The site on the protein disulfide oxidoreductase of Planctobacterium marinum poses a problem of mixed chemistry. Aliphatic side chains lie among acids, amides and exposed loop backbone, so a binder must cover nonpolar surface while compensating polar groups for the water they lose.

Target sequence: MKLSKPMRWALEALIFLLVIYGISRWQSREMLPSDGSEMATPMTLVTLEGDTQSLFQPGQRTLVYFWAPWCRVCALSIDSLQNVENDKLRVVTVAMDFDSIEAVTEFVQNHQVTAPVMLGNQQLSDVFQIQGYPSYYLLDEQGSIVAKSIGLNTSIGIKLNDWLSRI

Starting minibinder, 69 residues: DEKEKRIEILRKEAAIYDKESKIFNERLKELRKNAGDPEIREEIERTNEELIQNQKQTVKLYFEIRALQ

The binder meets the site with two helices, and each trial mutates the current lead, initially this starting design. All structures and effects on binding are computational predictions rather than measurements.

## Trial 1

D18R/N25M alters two helix 1 residues. Asp18 touches target Ser100 and hydrogen-bonds to the Ile101 backbone, while Asn25 lies against target Asn121 and bonds to the Gln122 backbone. For predicted binding, the pair is strongly detrimental. No reliable complex emerges. Lost backbone hydrogen bonds are a plausible cause, but the mutations cannot be separated.

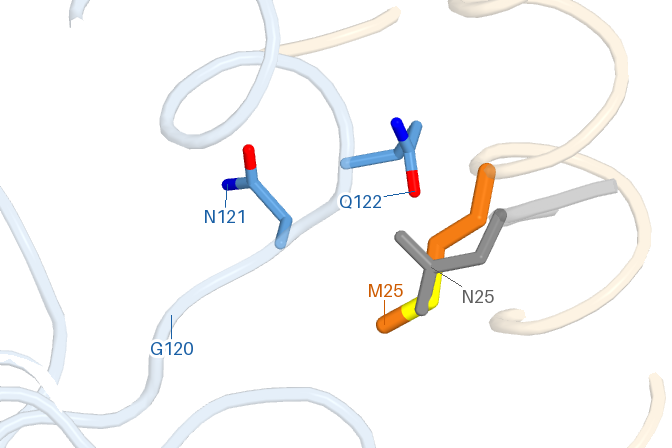
N25M near target Gly120, Asn121 and Gln122, with the old side chain gray, the new one orange and target residues blue. Dashes in these pictures mark polar contacts in a single prediction; a bond that most other predictions lack is treated as absent in the text.

## Trial 2

K22N/R32A/L51H/V59L replaces Lys22 and Arg32, salt-bridged to target Asp99 and Asp126; Leu51, on target Asn121; and Val59, on target Gly50 and Ile101. The computed outcome for binding is essentially no change, and the lead stays. Leu59 reaches target Leu48, Ile101 and Leu119, perhaps offsetting the faint contacts left at the other three positions.

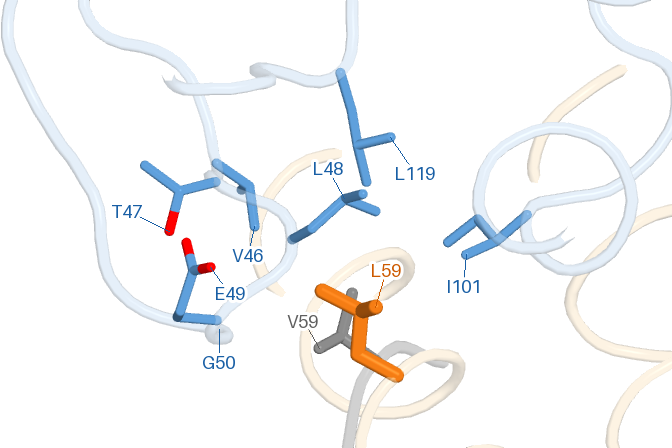
V59L near target Leu48, Gly50, Ile101 and Leu119.

## Trial 3

K22Y/K29Q/R32H/L51N changes residues that contact target Asp99, Gln122, Asp126 and Asn121, respectively. The predicted change in binding is a large decrease. The binder cannot be placed with confidence. Both salt bridges also vanish in trial 2, so their loss alone is an unlikely explanation.

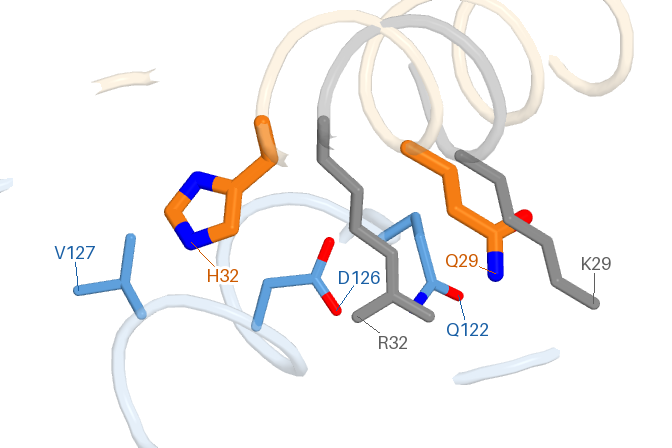
R32H and K29Q near target Gln122, Asp126 and Val127.

## Trial 4

L28I/R32L mutates Leu28, which grazes target Gln122 and Gln123, and Arg32, the partner of target Asp126. As far as modelled binding goes, the pair is beneficial, and it gives the new lead. Ile28 rests on both target glutamines, and Leu32 on target Gln122 and Asp126. Closer packing apparently outweighs the salt bridge.

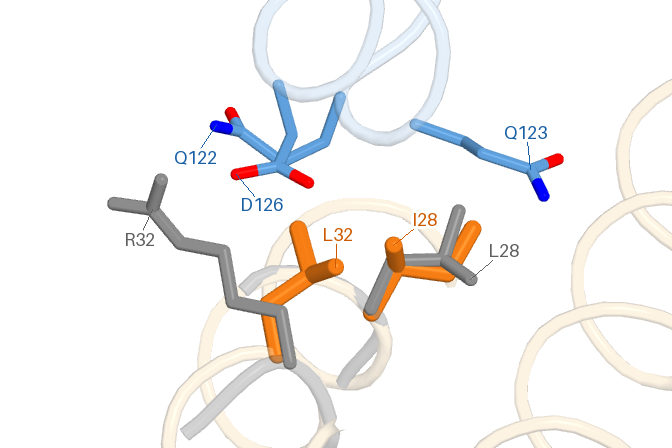
R32L and L28I near target Gln122, Gln123 and Asp126.

## Trial 5

D18K/E45A/V59M/Y62H removes the hydrogen-bonding carboxylates of Asp18 and Glu45, which engage target Ile101 and Gln123. It also replaces Val59 and Tyr62, which both touch target Ile101. The expected outcome for binding is a steep decline. No dependable pose is found, and, as in trial 1, a positive charge at binder position 18 is one suspect.

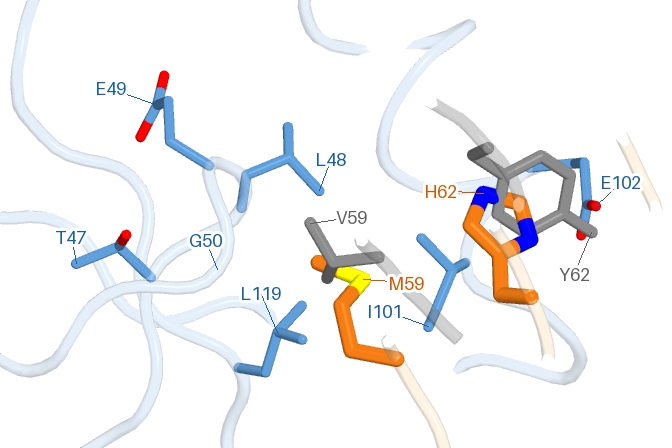
V59M and Y62H near target Gly50, Ile101 and Glu102.

## Trial 6

D18E/T58G lengthens the acid bonded to the target Ile101 backbone and removes the Thr58 side chain that lies against the same residue. Predicted binding decreases. Glu18 touches target Ser100 without the hydrogen bond, Gly58 scarcely reaches target Ile101, and binder Arg11 loses its salt bridge to target Glu102. Glycine may cost both packing and helix stability, though neither mutation is isolated.

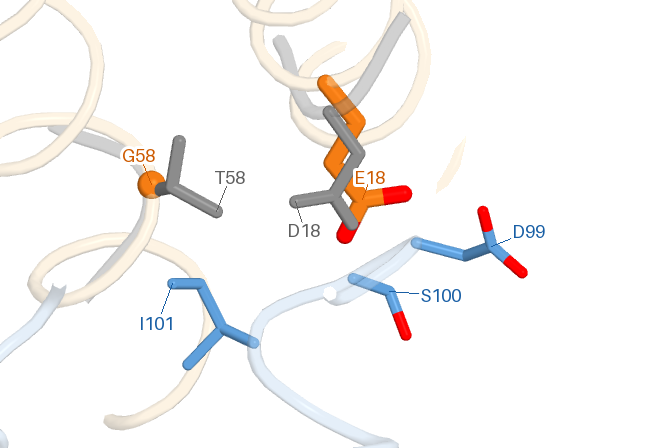
D18E and T58G near target Asp99, Ser100 and Ile101.

## Trial 7

K56L/K60R changes Lys56, which rests on target Val46, and Lys60, which has no persistent partner. For computed binding, the pair is about neutral and is not retained. Leu56 adds contacts with target Asp51 and Thr52, and Arg60 brushes target Gly50. Leucine may gain little from such polar neighbors.

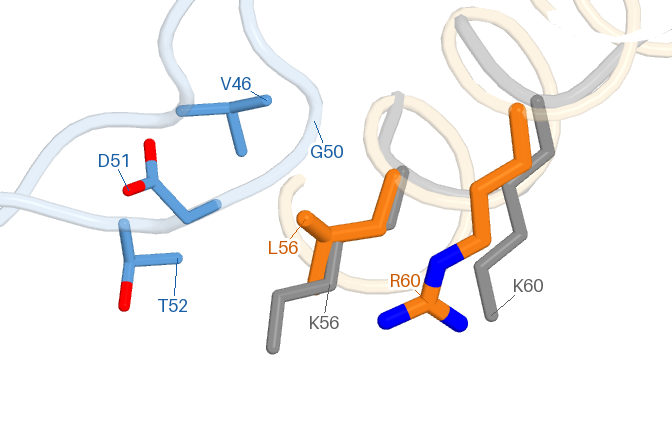
K56L and K60R near target Val46, Gly50, Asp51 and Thr52.

## Trial 8

K29H/L51D replaces Lys29, on target Gln122, and Leu51, on target Asn121. The modelled outcome for binding is a large decline. His29 keeps contact with target Gln122, but binder Leu32 loses it, and Asp51 hardly meets target Asn121. A short carboxylate, costly to desolvate, may be a poor substitute for leucine here.

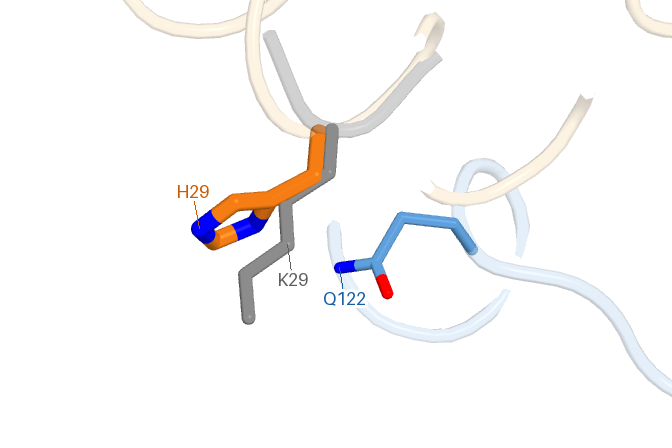
K29H beside target Gln122.

## Trial 9

N48V/Q55S/F63A/R66Q alters helix 2. Asn48 hydrogen-bonds to target Asn121 and Gln123, and Gln55 spans target Val46 and Leu119 while bonding to the Gly120 backbone. Phe63 touches target Glu49, and Arg66 grazes target Thr105. The predicted change in binding is a sharp decrease. Val48 and Ser55 retain only packing, on target Gln123 and Val46, while Ala63 disengages and Gln66 skims target Gln109. The combined loss of hydrogen bonds and covered surface is the likely cause.

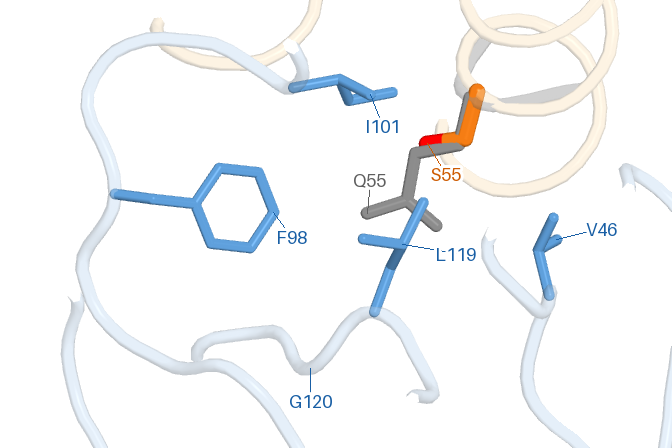
Q55S near target Val46, Leu119 and Gly120.

## Trial 10

D18G/N25M/E45D/K56R changes three residues hydrogen-bonded to target Ile101, Gln122 and Gln123, plus the lysine on target Val46. For expected binding, the set is highly detrimental. The binder's placement is uncertain, as in trial 1, which suggests that its positions 18 and 25 matter singly or together.

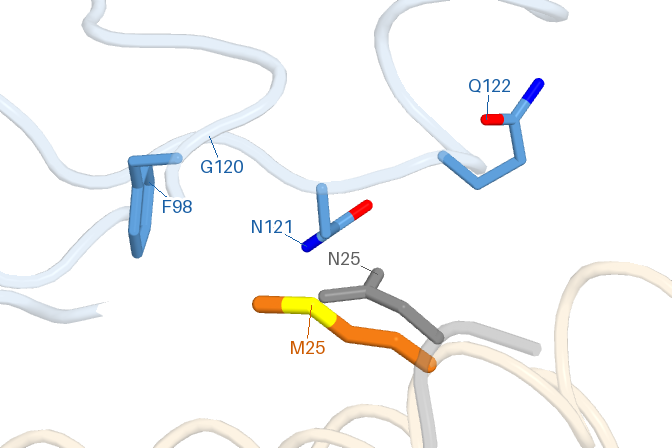
N25M near target Phe98, Gly120, Asn121 and Gln122.

## Trial 11

D18E/N48Y/K60R/F63L revisits Asp18, bonded to target Ile101; Asn48, bonded to target Asn121 and Gln123; the unengaged Lys60; and Phe63, on target Glu49. Computed binding increases, and all four mutations enter the current lead.

Glu18 now hydrogen-bonds to the backbone of both target Ile101 and Glu102. These begin a helix, where free amide NH groups typically welcome a carboxylate. Tyr48 covers target Met43, Asn121 and Gln123 and bonds to the Thr44 backbone, Arg60 grazes target Gly50, and Leu63 stays on target Glu49. Binder Lys22 trades its salt bridge to target Asp99 for a backbone hydrogen bond, while binder Glu45 and Gln55 lose their hydrogen bonds. Glu18 and Tyr48 are plausible contributors, but neither is tested alone.

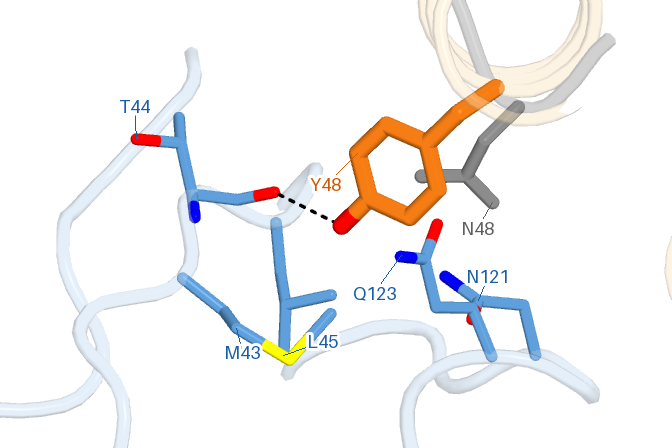
N48Y near target Met43, Thr44, Asn121 and Gln123.

## Trial 12

K29N/L32Y/Q55L/V59E replaces Lys29 and Leu32, on target Gln122 and Asp126, along with Gln55 and Val59, which together cover target Val46, Leu48, Gly50, Ile101 and Leu119. Where predicted binding is concerned, the set is severely detrimental. No trustworthy pose results. Directing Glu59 toward a nonpolar patch is one likely liability.

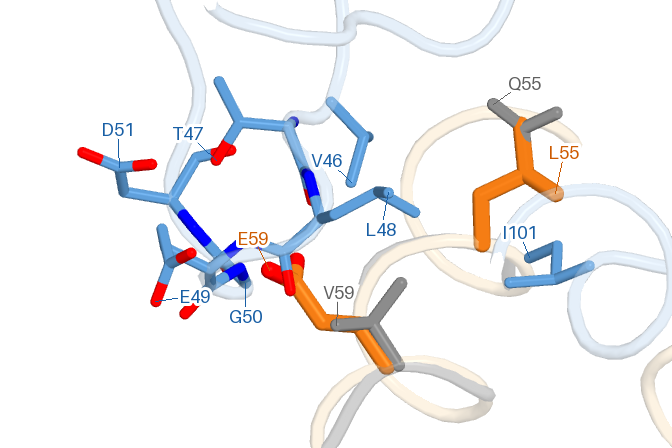
V59E and Q55L, with the variant laid onto the earlier design's pose, near target Val46, Leu48 and Ile101.

## Trial 13

Y48N/T58G removes the tyrosine that reaches target Met43 and Thr44 and the threonine on target Ile101. The computed outcome for binding is a decline. Asn48 recovers its hydrogen bonds to target Asn121 and Gln123, but Gly58 makes little contact and binder Glu18 no longer packs against target Ile101. The parallel with trial 6 casts suspicion on glycine.

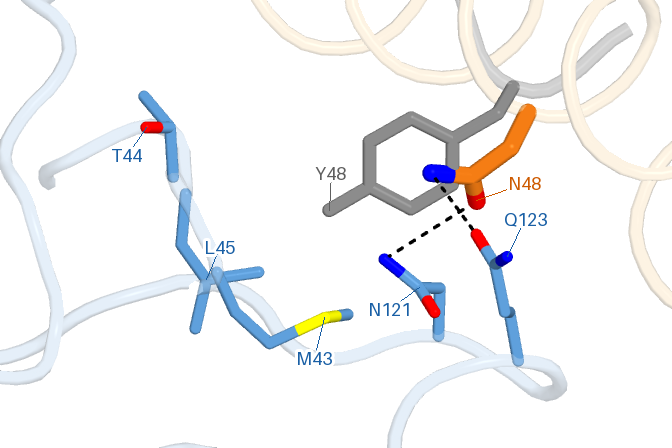
Y48N near target Met43, Thr44, Asn121 and Gln123.

## Trial 14

E18L/I28L/L32S/K56E changes the acid bonded to target Ile101 and Glu102, the two aliphatic residues over target Gln122, Gln123 and Asp126, and the lysine on target Val46 and Thr52. The modelled change in binding is a decrease. Leu18 keeps only target Ser100, and Leu28 only target Gln122. Ser32 hydrogen-bonds to target Asp126 and Glu56 preserves the lysine's contacts, which apparently cannot repay the lost backbone bonds and packing.

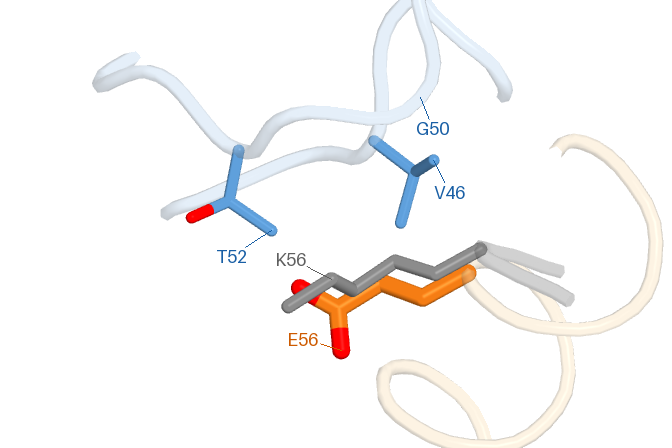
K56E near target Val46, Gly50 and Thr52.

## Trial 15

E18G/L32K/I44V/R66K again mutates Glu18 and Leu32, at target Ile101 and Asp126, together with Ile44, which skims target Gln123, and Arg66, which skims target Thr105 and Gln109. For predicted binding, the set is strongly detrimental. Gly18 and Val44 have no lasting contacts, and both new lysines make only glancing ones. Losing the Glu18 hydrogen bonds and Leu32 packing probably matters most.

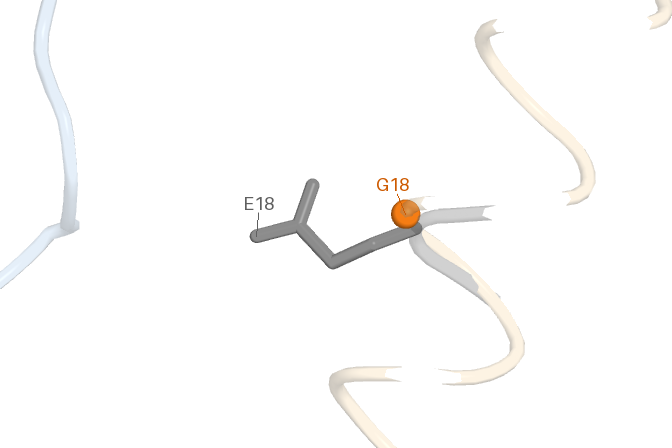
E18G, with the old binder laid onto the new pose and no target residue close enough to draw.

## Trial 16

Y48N/K56L replaces the tyrosine on target Met43 and Thr44 and the lysine on target Val46 and Thr52. The expected outcome for binding is little change, so the lead stands. Asn48 bonds to target Asn121 and Gln123, Leu56 adds target Asp51, and binder Glu45 and Gln55 regain their hydrogen bonds. This polar network may substitute for the tyrosine, which further implicates T58G in trial 13.

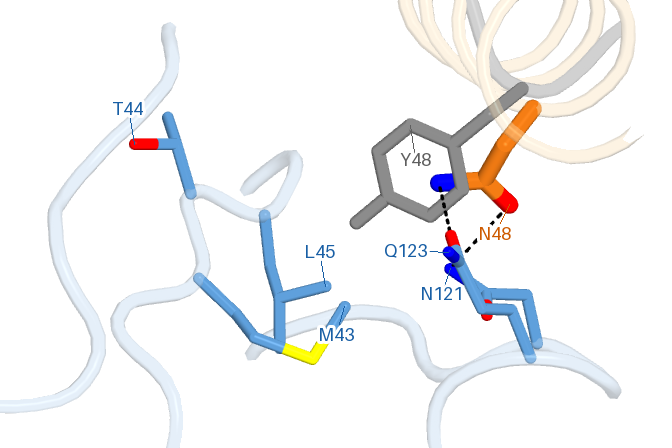
Y48N beside target Met43, Thr44, Asn121 and Gln123.

## Trial 17

E18L/K29H/Y48N/V59I changes residues whose target partners include Glu102, Gln122, Thr44 and Leu48, respectively. Computed binding decreases greatly. His29 gains a hydrogen bond to target Asp126 and Ile59 adds target Leu119, but Leu18 makes no backbone bonds and Asn48 only brushes target Asn121 and Gln123. Weakening both polar attachments together may explain the size of the loss.

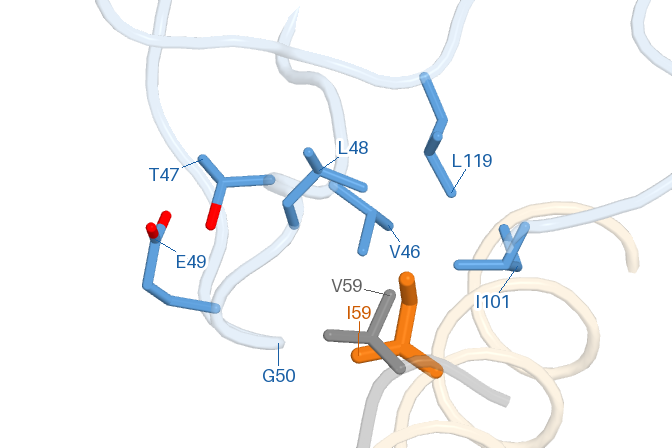
V59I near target Leu48, Gly50, Ile101 and Leu119.

## The resulting design

The best design comes from trial 11 and carries D18E/L28I/R32L/N48Y/K60R/F63L. Its interface is modelled with confidence, and its predicted binding is far better than that of the start.

Final sequence: DEKEKRIEILRKEAAIYEKESKIFNERIKELLKNAGDPEIREEIERTYEELIQNQKQTVRLYLEIRALQ

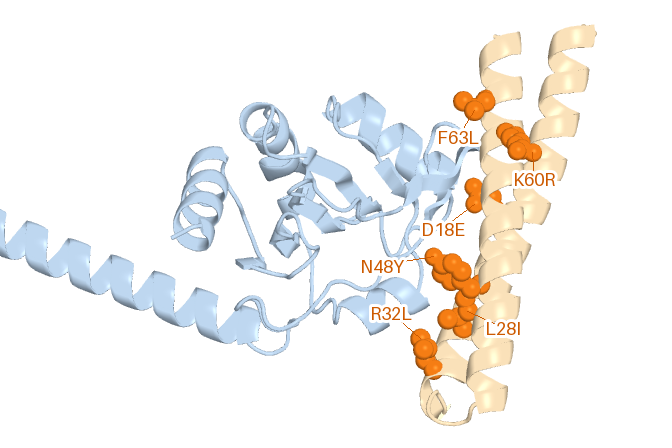
The final complex, with the target pale blue, the binder pale orange and side chains that differ from the start as orange spheres.

The predictions favor a carboxylate at binder position 18, facing the backbone of target Ile101 and Glu102. Every variant with a basic residue, leucine or glycine there fares worse, although each carries other mutations. Further along helix 1, they favor Asn25 for its bond to the target Gln122 backbone, and the aliphatic pair Ile28 and Leu32 over target Gln122, Gln123 and Asp126.

On helix 2, the favored designs have a hydrogen-bonding tyrosine or asparagine at position 48 and Leu51 against target Asn121. Binder Ile52, Gln55, Thr58, Val59 and Tyr62 supply uncharged cover for the patch around target Val46, Ile101 and Leu119, while positions 56 and 60 appear more tolerant. The predictions argue against glycine at binder position 58 and, more tentatively, against methionine at 25, acids at 51 or 59, and replacing Lys29 or Gln55. Overall, they favor backbone hydrogen bonds and close packing over salt bridges to target Asp99 and Asp126.